Designing a minibinder against an actinomycete restriction endonuclease

The surface that this binder covers is made largely of loops and the edges of neighboring helices. It offers a tryptophan, several prolines and a scattering of charged side chains. The target is a restriction endonuclease from Actinomycetes, or possibly one domain of it, and the binder is a helical protein of 93 residues.

Target sequence: MDSMDVVADLDSRPVLVKLTPTEFEHLIRQLFEAIGMEAWNTQASKDEGVDAVAVSKDPVFNGECIIQAQRYSKLVGVESVQALAGVVEHKRAAKGILITTSWFGRASHDFARQHGRLQLIEGPELKYLIKEHLGKDVIPGPVPPKRPSR

Starting binder: QKEDLLDDIEFYFERHPDFFLEELRELAGIKDEEEVEEFVNNLIAMLRALKNASEDEYYKFAKYFEQGDPEDAFWYLYYYYEENEDEDEEEEQ

Predicted complex (target, then binder):
Amino acid sequence: MDSMDVVADLDSRPVLVKLTPTEFEHLIRQLFEAIGMEAWNTQASKDEGVDAVAVSKDPVFNGECIIQAQRYSKLVGVESVQALAGVVEHKRAAKGILITTSWFGRASHDFARQHGRLQLIEGPELKYLIKEHLGKDVIPGPVPPKRPSR
Amino acid sequence: QKEDLLDDIEFYFERHPDFFLEELRELAGIKDEEEVEEFVNNLIAMLRALKNASEDEYYKFAKYFEQGDPEDAFWYLYYYYEENEDEDEEEEQ
Repeated sequence: MDSMDVVADLDSRPVLVKLTPTEFEHLIRQLFEAIGMEAWNTQASKDEGVDAVAVSKDPVFNGECIIQAQRYSKLVGVESVQALAGVVEHKRAAKGILITTSWFGRASHDFARQHGRLQLIEGPELKYLIKEHLGKDVIPGPVPPKRPSR
Repeated sequence: QKEDLLDDIEFYFERHPDFFLEELRELAGIKDEEEVEEFVNNLIAMLRALKNASEDEYYKFAKYFEQGDPEDAFWYLYYYYEENEDEDEEEEQ
């Protein structure tokens, strides 16, 4: 489905949790390409939950960033971060990045900081990155209900 | 468990204080910076009150925190606080 340009659709479909998981993974690949990295999607269901790989074009960088993308409306548990850490070690990747439309709790942030090669990107940061690198205004999670008229 | 979830929510608000202000301005049409700031201060107070709440009061709110993202939980607390704030003020005579 590489012919579908998810970024072009964001003007009419700005709510990220309403994208399909595949569309979200393609959006994340396009984001890393726009940041200036070589990136490609993987067969996530068959590649230990890895949804994309990004490699710096810097000639002295000698490793890969493995990326897991989780389009959720719920708190992402520390188990997901621990699983990414295991994949980073198994594949000997330089870095693991877990991206979500939602959020992580304190245990997840503490684990990632302690590990040293994990980066967590949650809704507000993802919104900023998409605006900065793709020029699109998005809504990471569900649209809250409007305050009733009085 | 209750203390862990509330700590996670407070930690999220500490990390993203301005994100909710921008969303609130767009959703509610709030343009007055003082009104938004008062709203945020009230939500922080409600979160702190929930830490001291009874088990029954905690579980009334917990379903939104366990089943939704922080923005849905935020709006639940806002509407709950607003609905109950007027009753508390009448009792301070």

All structures and changes in binding described here are computed, not measured. Each candidate mutates the current lead, the best binder so far, and is compared with it.

1. What does Gln67Ala + Asp69Glu do to the starting binder? The pair is predicted to be tolerated, with no real gain, so the lead stays. Ala67, like the glutamine, only grazes the target near Lys74. Glu69 keeps the aspartate's charge and its contact with target Pro142.

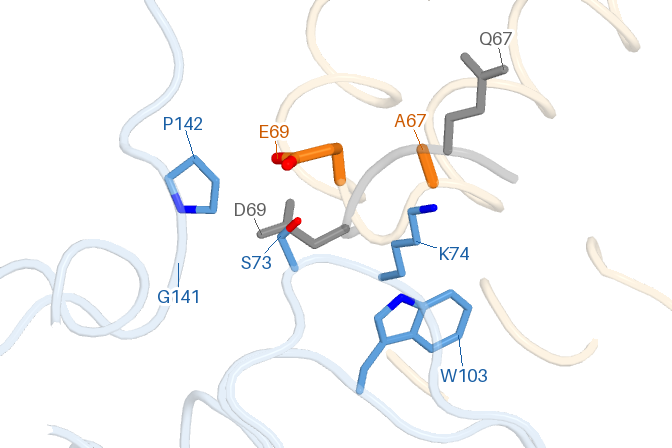
Gln67Ala + Asp69Glu near target Ser73, Lys74 and Pro142, with old side chains gray, new ones orange and target residues blue. Here and below, any dashes link polar atoms that lie close in one sampled model; the text goes by what most predictions agree on, which may be fewer bonds.

2. How does Phe11Glu + His16Asn fare? It is predicted to diminish binding and is dropped. In the lead, Phe11 lies against target Arg106 and His109, while His16 hydrogen-bonds to target Glu122 and touches Pro124. The candidate cannot be placed reliably, so its contacts are unknown, but losing either ring could cost packing.

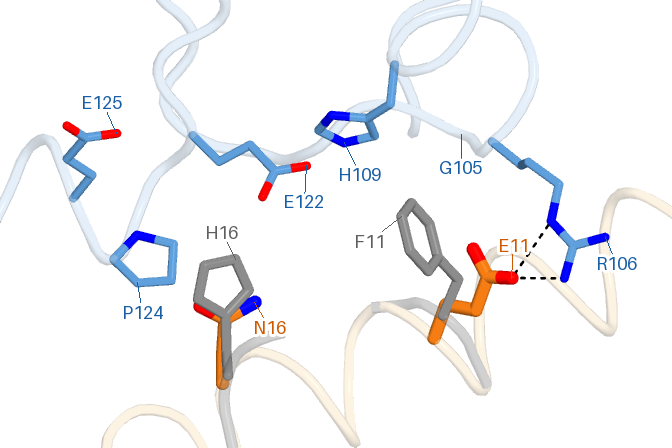
Phe11Glu + His16Asn with target Arg106, His109, Glu122 and Pro124.

3. What follows from Ile9Arg + Tyr12His, both in helix 1? The prediction is that they are damaging, and the lead stands. Ile9 only brushes target Trp103, whereas Tyr12 rests against both that tryptophan and Pro124. No dependable complex emerges, perhaps because a charge and a smaller, more polar ring suit this hydrophobic patch poorly.

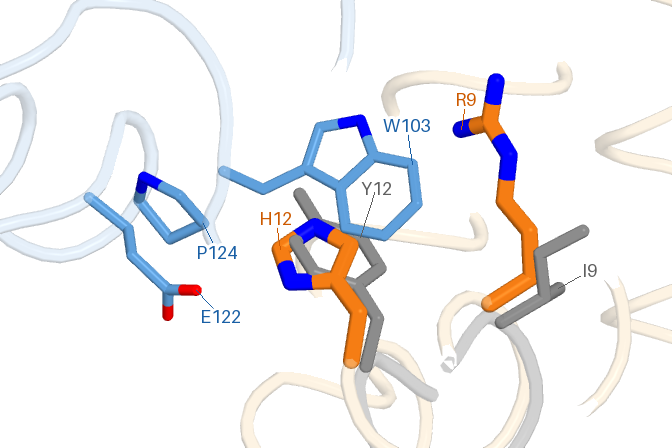
Ile9Arg + Tyr12His beside target Trp103, Glu122 and Pro124.

4. Does His16Arg + Leu27Ala change anything? Predicted binding stays about level, and neither mutation is kept. Arg16 replaces the hydrogen bond to target Glu122 with a salt bridge and still touches Pro124. Ala27 loses the leucine's contact with target Pro144, as does binder Trp75. A gain and a loss may cancel, or both may be minor.

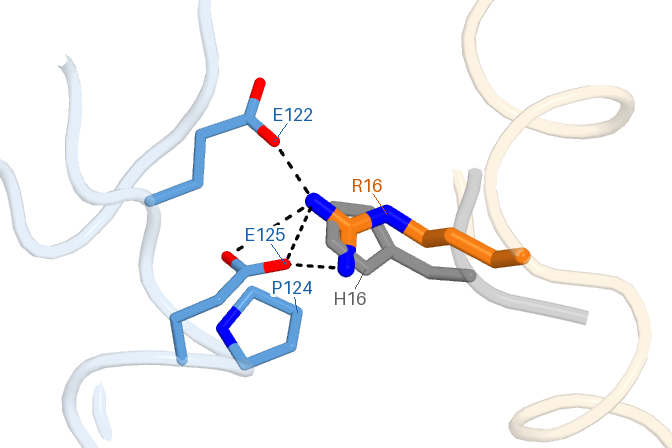
His16Arg near target Glu122, Pro124 and Glu125.

5. What about Gly68Gln + Pro70Ile? This candidate is predicted to be neutral and does not replace the lead. Gln68, like the glycine, merely skims target Ser73 and Lys74. Ile70 takes over the proline's contact with target Trp103, suggesting that either nonpolar side chain can serve.

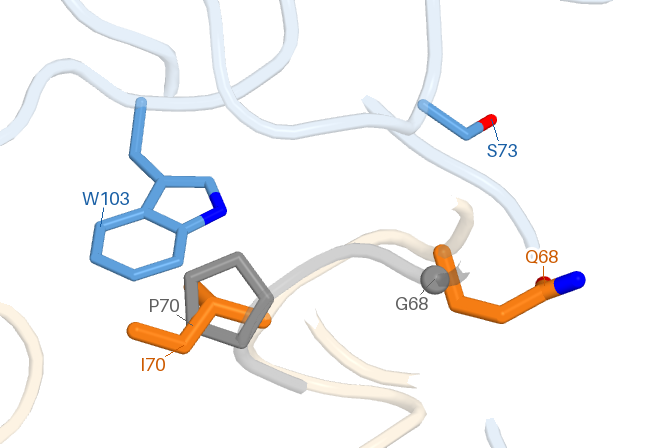
Gly68Gln + Pro70Ile beside target Ser73 and Trp103.

6. Where does Ala28Gly + Phe65Met take the design? It is predicted to boost binding and becomes the current lead. Position 28 stays clear of the target. Met65, in helix 4, reaches target Trp103 where the phenylalanine had no stable contact, and binder Leu5 and Ile9 also settle against that ring. Flexible methionine may allow a closer fit, though its effect is not isolated.

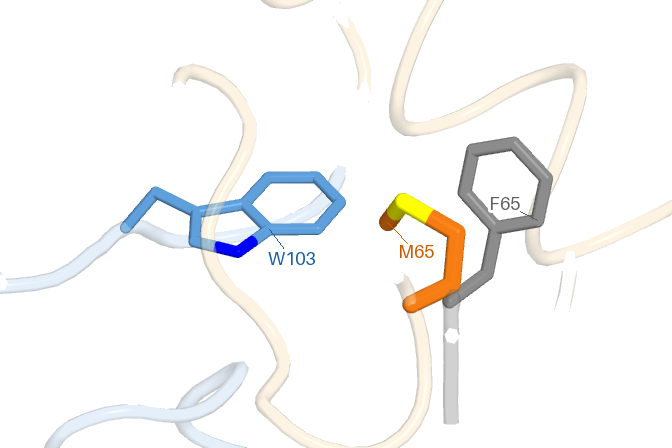
Phe65Met next to target Trp103.

7. How does helix 1 respond to Asp8Thr + Phe11Tyr? The pair is predicted to diminish binding sharply and is discarded. The lead's Asp8 touches target Trp103 and Gly105 and hydrogen-bonds to the Arg106 backbone. Threonine may be too short for that bond, or Tyr11's hydroxyl may fit poorly near target Arg106 and His109. With no trustworthy placement, neither can be singled out.

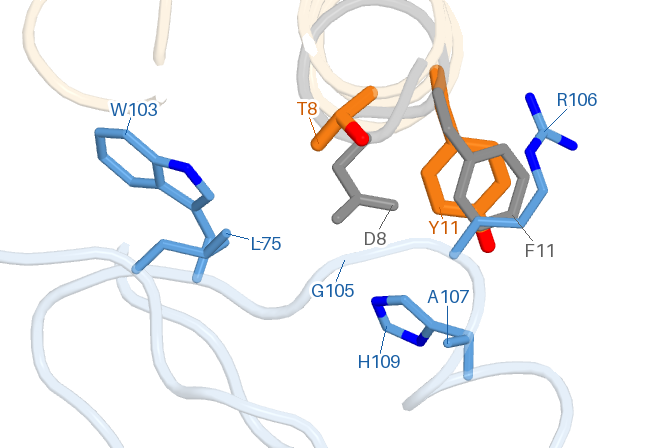
Asp8Thr + Phe11Tyr near target Trp103, Gly105, Arg106 and His109.

8. What is the effect of Tyr12Arg + Asp69Ser? It is predicted to be severely damaging, so the lead is unchanged. Tyr12 now lies against target Trp103, Glu122 and Pro124, while Asp69 is only loosely engaged. Arginine might in principle pair with the glutamate, but no convincing complex forms, and the lost ring is the likelier cause.

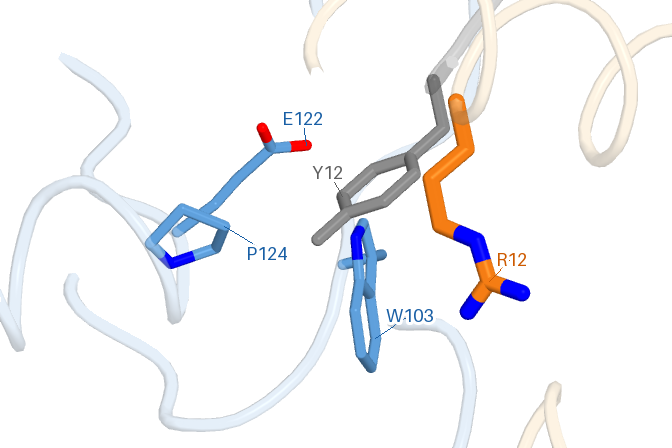
Tyr12Arg with target Trp103, Glu122 and Pro124.

9. What happens with Phe11Trp + Glu83Asp? Predicted binding diminishes, and the candidate is set aside with its placement uncertain. Glu83 has no lasting target contact, which points toward position 11. Alongside the glutamate and tyrosine results, this suggests that the space by target Arg106 and His109 suits phenylalanine's size and nonpolar ring.

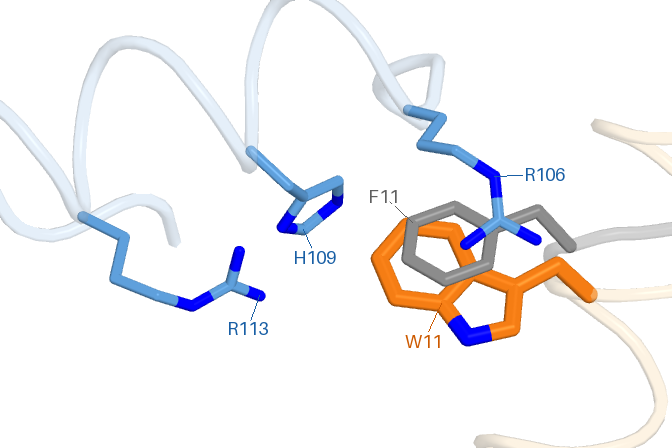
Phe11Trp beside target Arg106, His109 and Arg113.

10. How does Asp7Tyr + Tyr12Phe compare with the lead? It is predicted to diminish binding greatly and is not adopted. Tyr7 cannot make the aspartate's salt bridge to target Arg106, and Phe12 lacks the hydroxyl of a residue that borders target Glu122. Either could matter, and the modelled complex is too uncertain to say which.

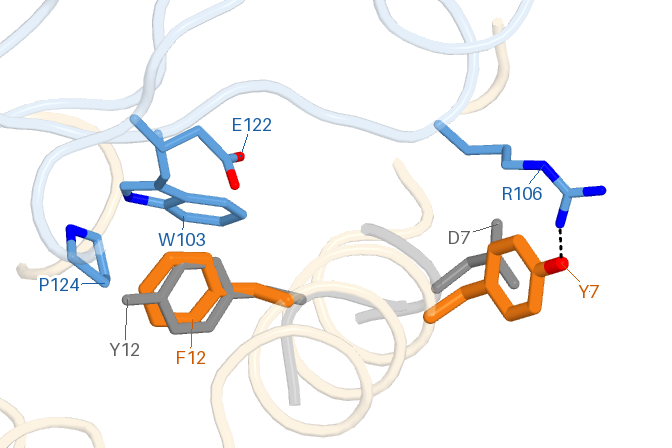
Asp7Tyr + Tyr12Phe near target Trp103, Arg106, Glu122 and Pro124.

11. What comes of Tyr12Ile + Asp86Glu? The pair is predicted to be highly damaging and is left behind. No reliable fit is found, and since Asp86 lies in a loop with no steady target contact, suspicion falls on position 12. With histidine, arginine and phenylalanine also appearing in weaker candidates, the site by target Trp103 may need tyrosine's whole shape and polarity.

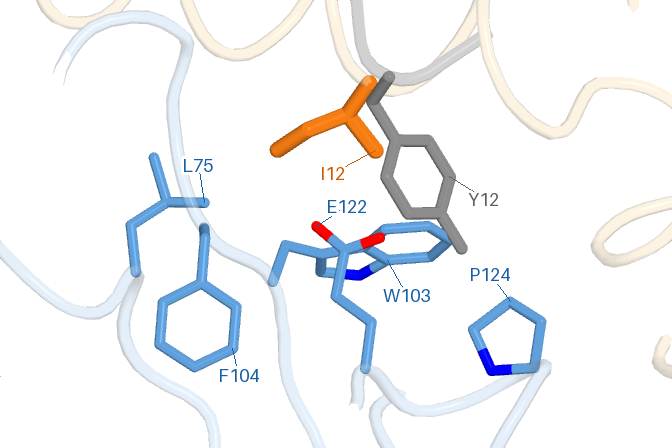
Tyr12Ile among target Trp103, Phe104, Glu122 and Pro124.

12. What does Asp8Leu + Glu82Asp bring? Binding is predicted to diminish steeply, and the lead holds. Glu82 has no stable target contact, whereas Asp8 bonds to the target's Arg106 backbone, which a leucine side chain cannot do. The candidate's position is unresolved, but both this and the threonine result suggest that the carboxylate matters.

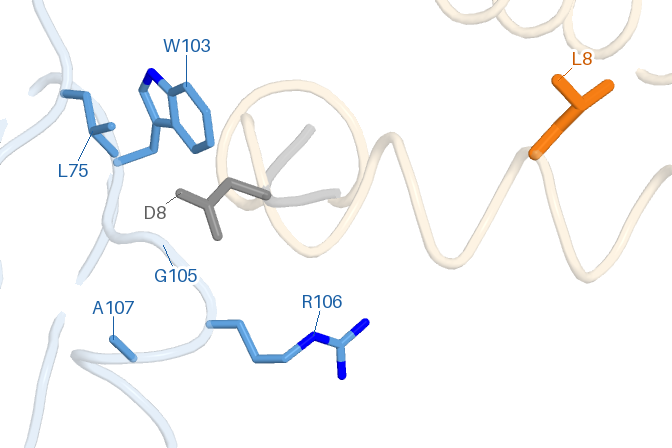
Asp8Leu, laid onto the earlier design's pose, near target Trp103, Gly105 and Arg106.

13. How does the binder take Arg15Thr + Met65Phe? The prediction is a large loss of binding, so neither is retained. In helix 1, Arg15 hydrogen-bonds to the target's Phe104 backbone and His109 side chain and forms a salt bridge with Glu122, a network beyond threonine's reach. Phe65 also removes the methionine beside target Trp103. The starting binder docked with Phe65 and this candidate has no clear placement, so losing Arg15 probably matters more.

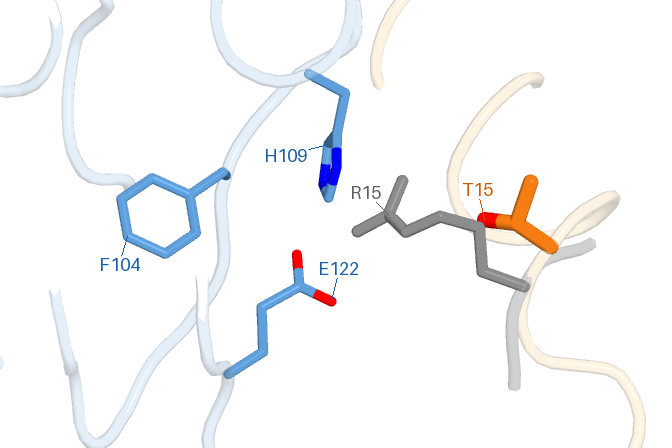
Arg15Thr with target Phe104, His109 and Glu122.

14. What do the two tyrosines of Ile9Tyr + Leu27Tyr do? Together they are predicted to be advantageous, giving a new lead. Tyr9 keeps the isoleucine's contact with target Trp103. In helix 2, Tyr27 reaches target Pro144, which Leu27 no longer touched consistently, and binder Phe19 gains contact with target Lys127. Aromatic rings sit well against tryptophan and proline, so either mutation could contribute.

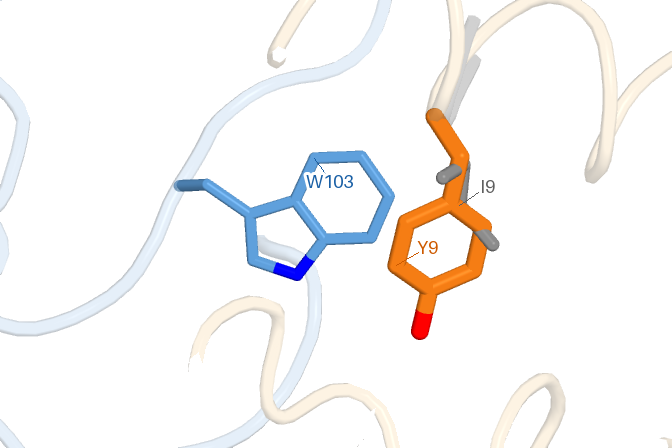
Ile9Tyr beside target Trp103.

15. What results from Glu10Ser + Met46Leu + Tyr79Asn? The trio is predicted to be very damaging and is rejected. Of the original residues, only Tyr79, in helix 5, engages the target, at Arg147 and Pro148. Losing that contact could hurt, but so could changes within the binder's own fold, and no credible complex is available to distinguish them.

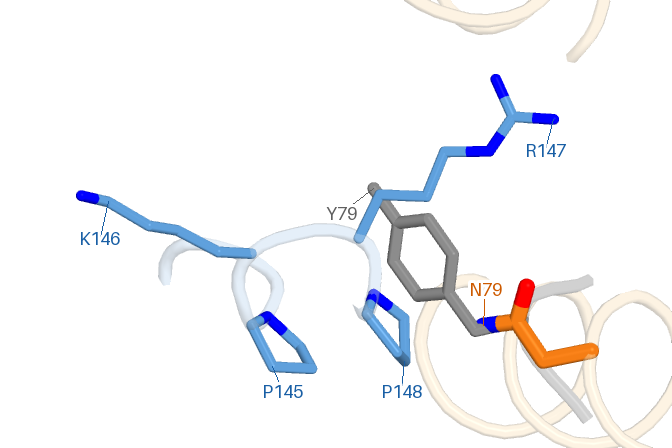
Tyr79Asn near target Pro145, Lys146, Arg147 and Pro148.

16. What difference does Leu21Ala + Asp72Val make? It is predicted to boost binding, and both mutations join the lead. Position 21 remains out of contact. Asp72 grazed target Pro142 and Val72 grazes Pro145, which binder Tyr76 now also meets. Removing a charge beside these prolines may help, but the contacts explain little of the gain.

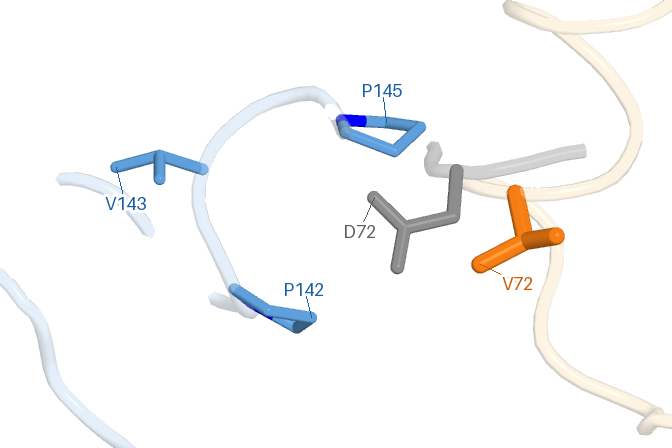
Asp72Val near target Pro142, Val143 and Pro145.

17. How does Ser54Ala + Glu71Ile + Tyr79Asn turn out? The combination is predicted to be advantageous and takes the lead. Position 54 makes no stable target contact. Ile71 sets a nonpolar side chain against target Pro140, where the glutamate only skimmed nearby prolines. Asn79 gives up the tyrosine's packing along target Lys146 to Pro148 and its hydrogen bond to the Pro145 backbone, so Tyr79 appears dispensable in this setting. The binder also shifts: Met65 rests on target Trp103 and gains a backbone hydrogen bond to it, and Glu66 replaces Gly68 in backbone bonding to target Leu75. Binder Tyr12 loses target Pro124, and binder Tyr27 moves from target Pro144 to Ile139.

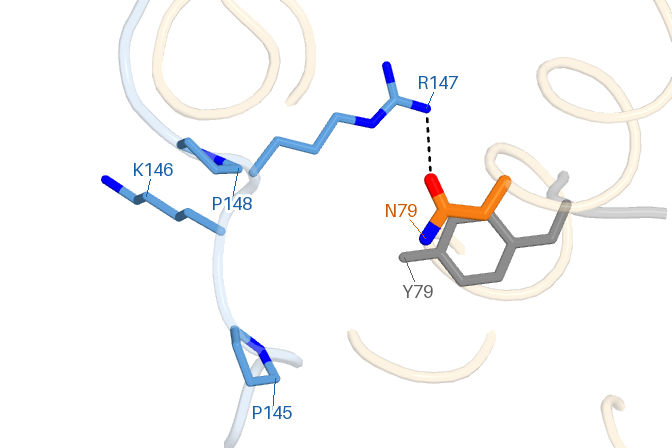
Tyr79Asn shown with target Pro145, Lys146, Arg147 and Pro148.

This last candidate is the best overall, with a confidently modelled interface and predicted binding far above that of the start. It carries Ile9Tyr + Leu21Ala + Leu27Tyr + Ala28Gly + Ser54Ala + Phe65Met + Glu71Ile + Asp72Val + Tyr79Asn.

Final binder: QKEDLLDDYEFYFERHPDFFAEELREYGGIKDEEEVEEFVNNLIAMLRALKNAAEDEYYKFAKYMEQGDPIVAFWYLYNYYEENEDEDEEEEQ

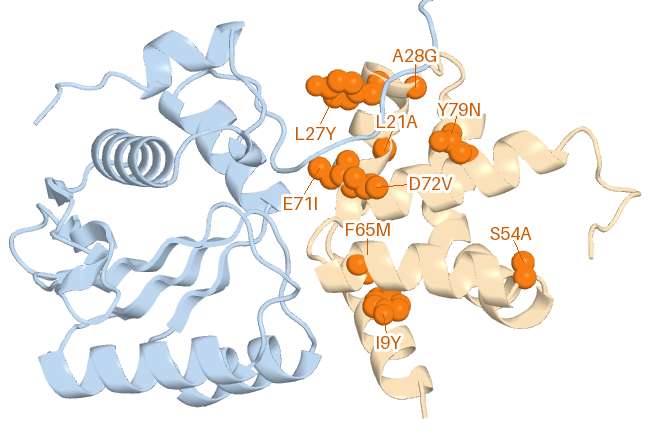
The whole final complex, with the target pale blue, the binder pale orange and side chains that differ from the start as orange spheres.

What does this target want from a binder? The predictions favor a preserved core in helix 1: Asp7 to pair with target Arg106, Asp8 to bond to its backbone, Phe11 against target Arg106 and His109, Tyr12 against target Trp103 and Glu122, and Arg15 linking target Phe104, His109 and Glu122. At binder position 16, histidine or arginine can supply a polar partner for that glutamate.

Around this core, they favor aromatic and nonpolar side chains. Binder Tyr9, Met65 and Pro70 surround target Trp103, while binder Phe19, Tyr27, Ile71 and Trp75 cover target Pro124, Ile139, Pro140 and Pro144. Binder positions 67 to 70 appear more forgiving.

The changes to avoid are replacements at binder positions 7, 8, 11, 12 and 15, even conservative ones. Every candidate that altered one of them is predicted to bind less well, although each carried another mutation, so the case for any single residue remains an inference.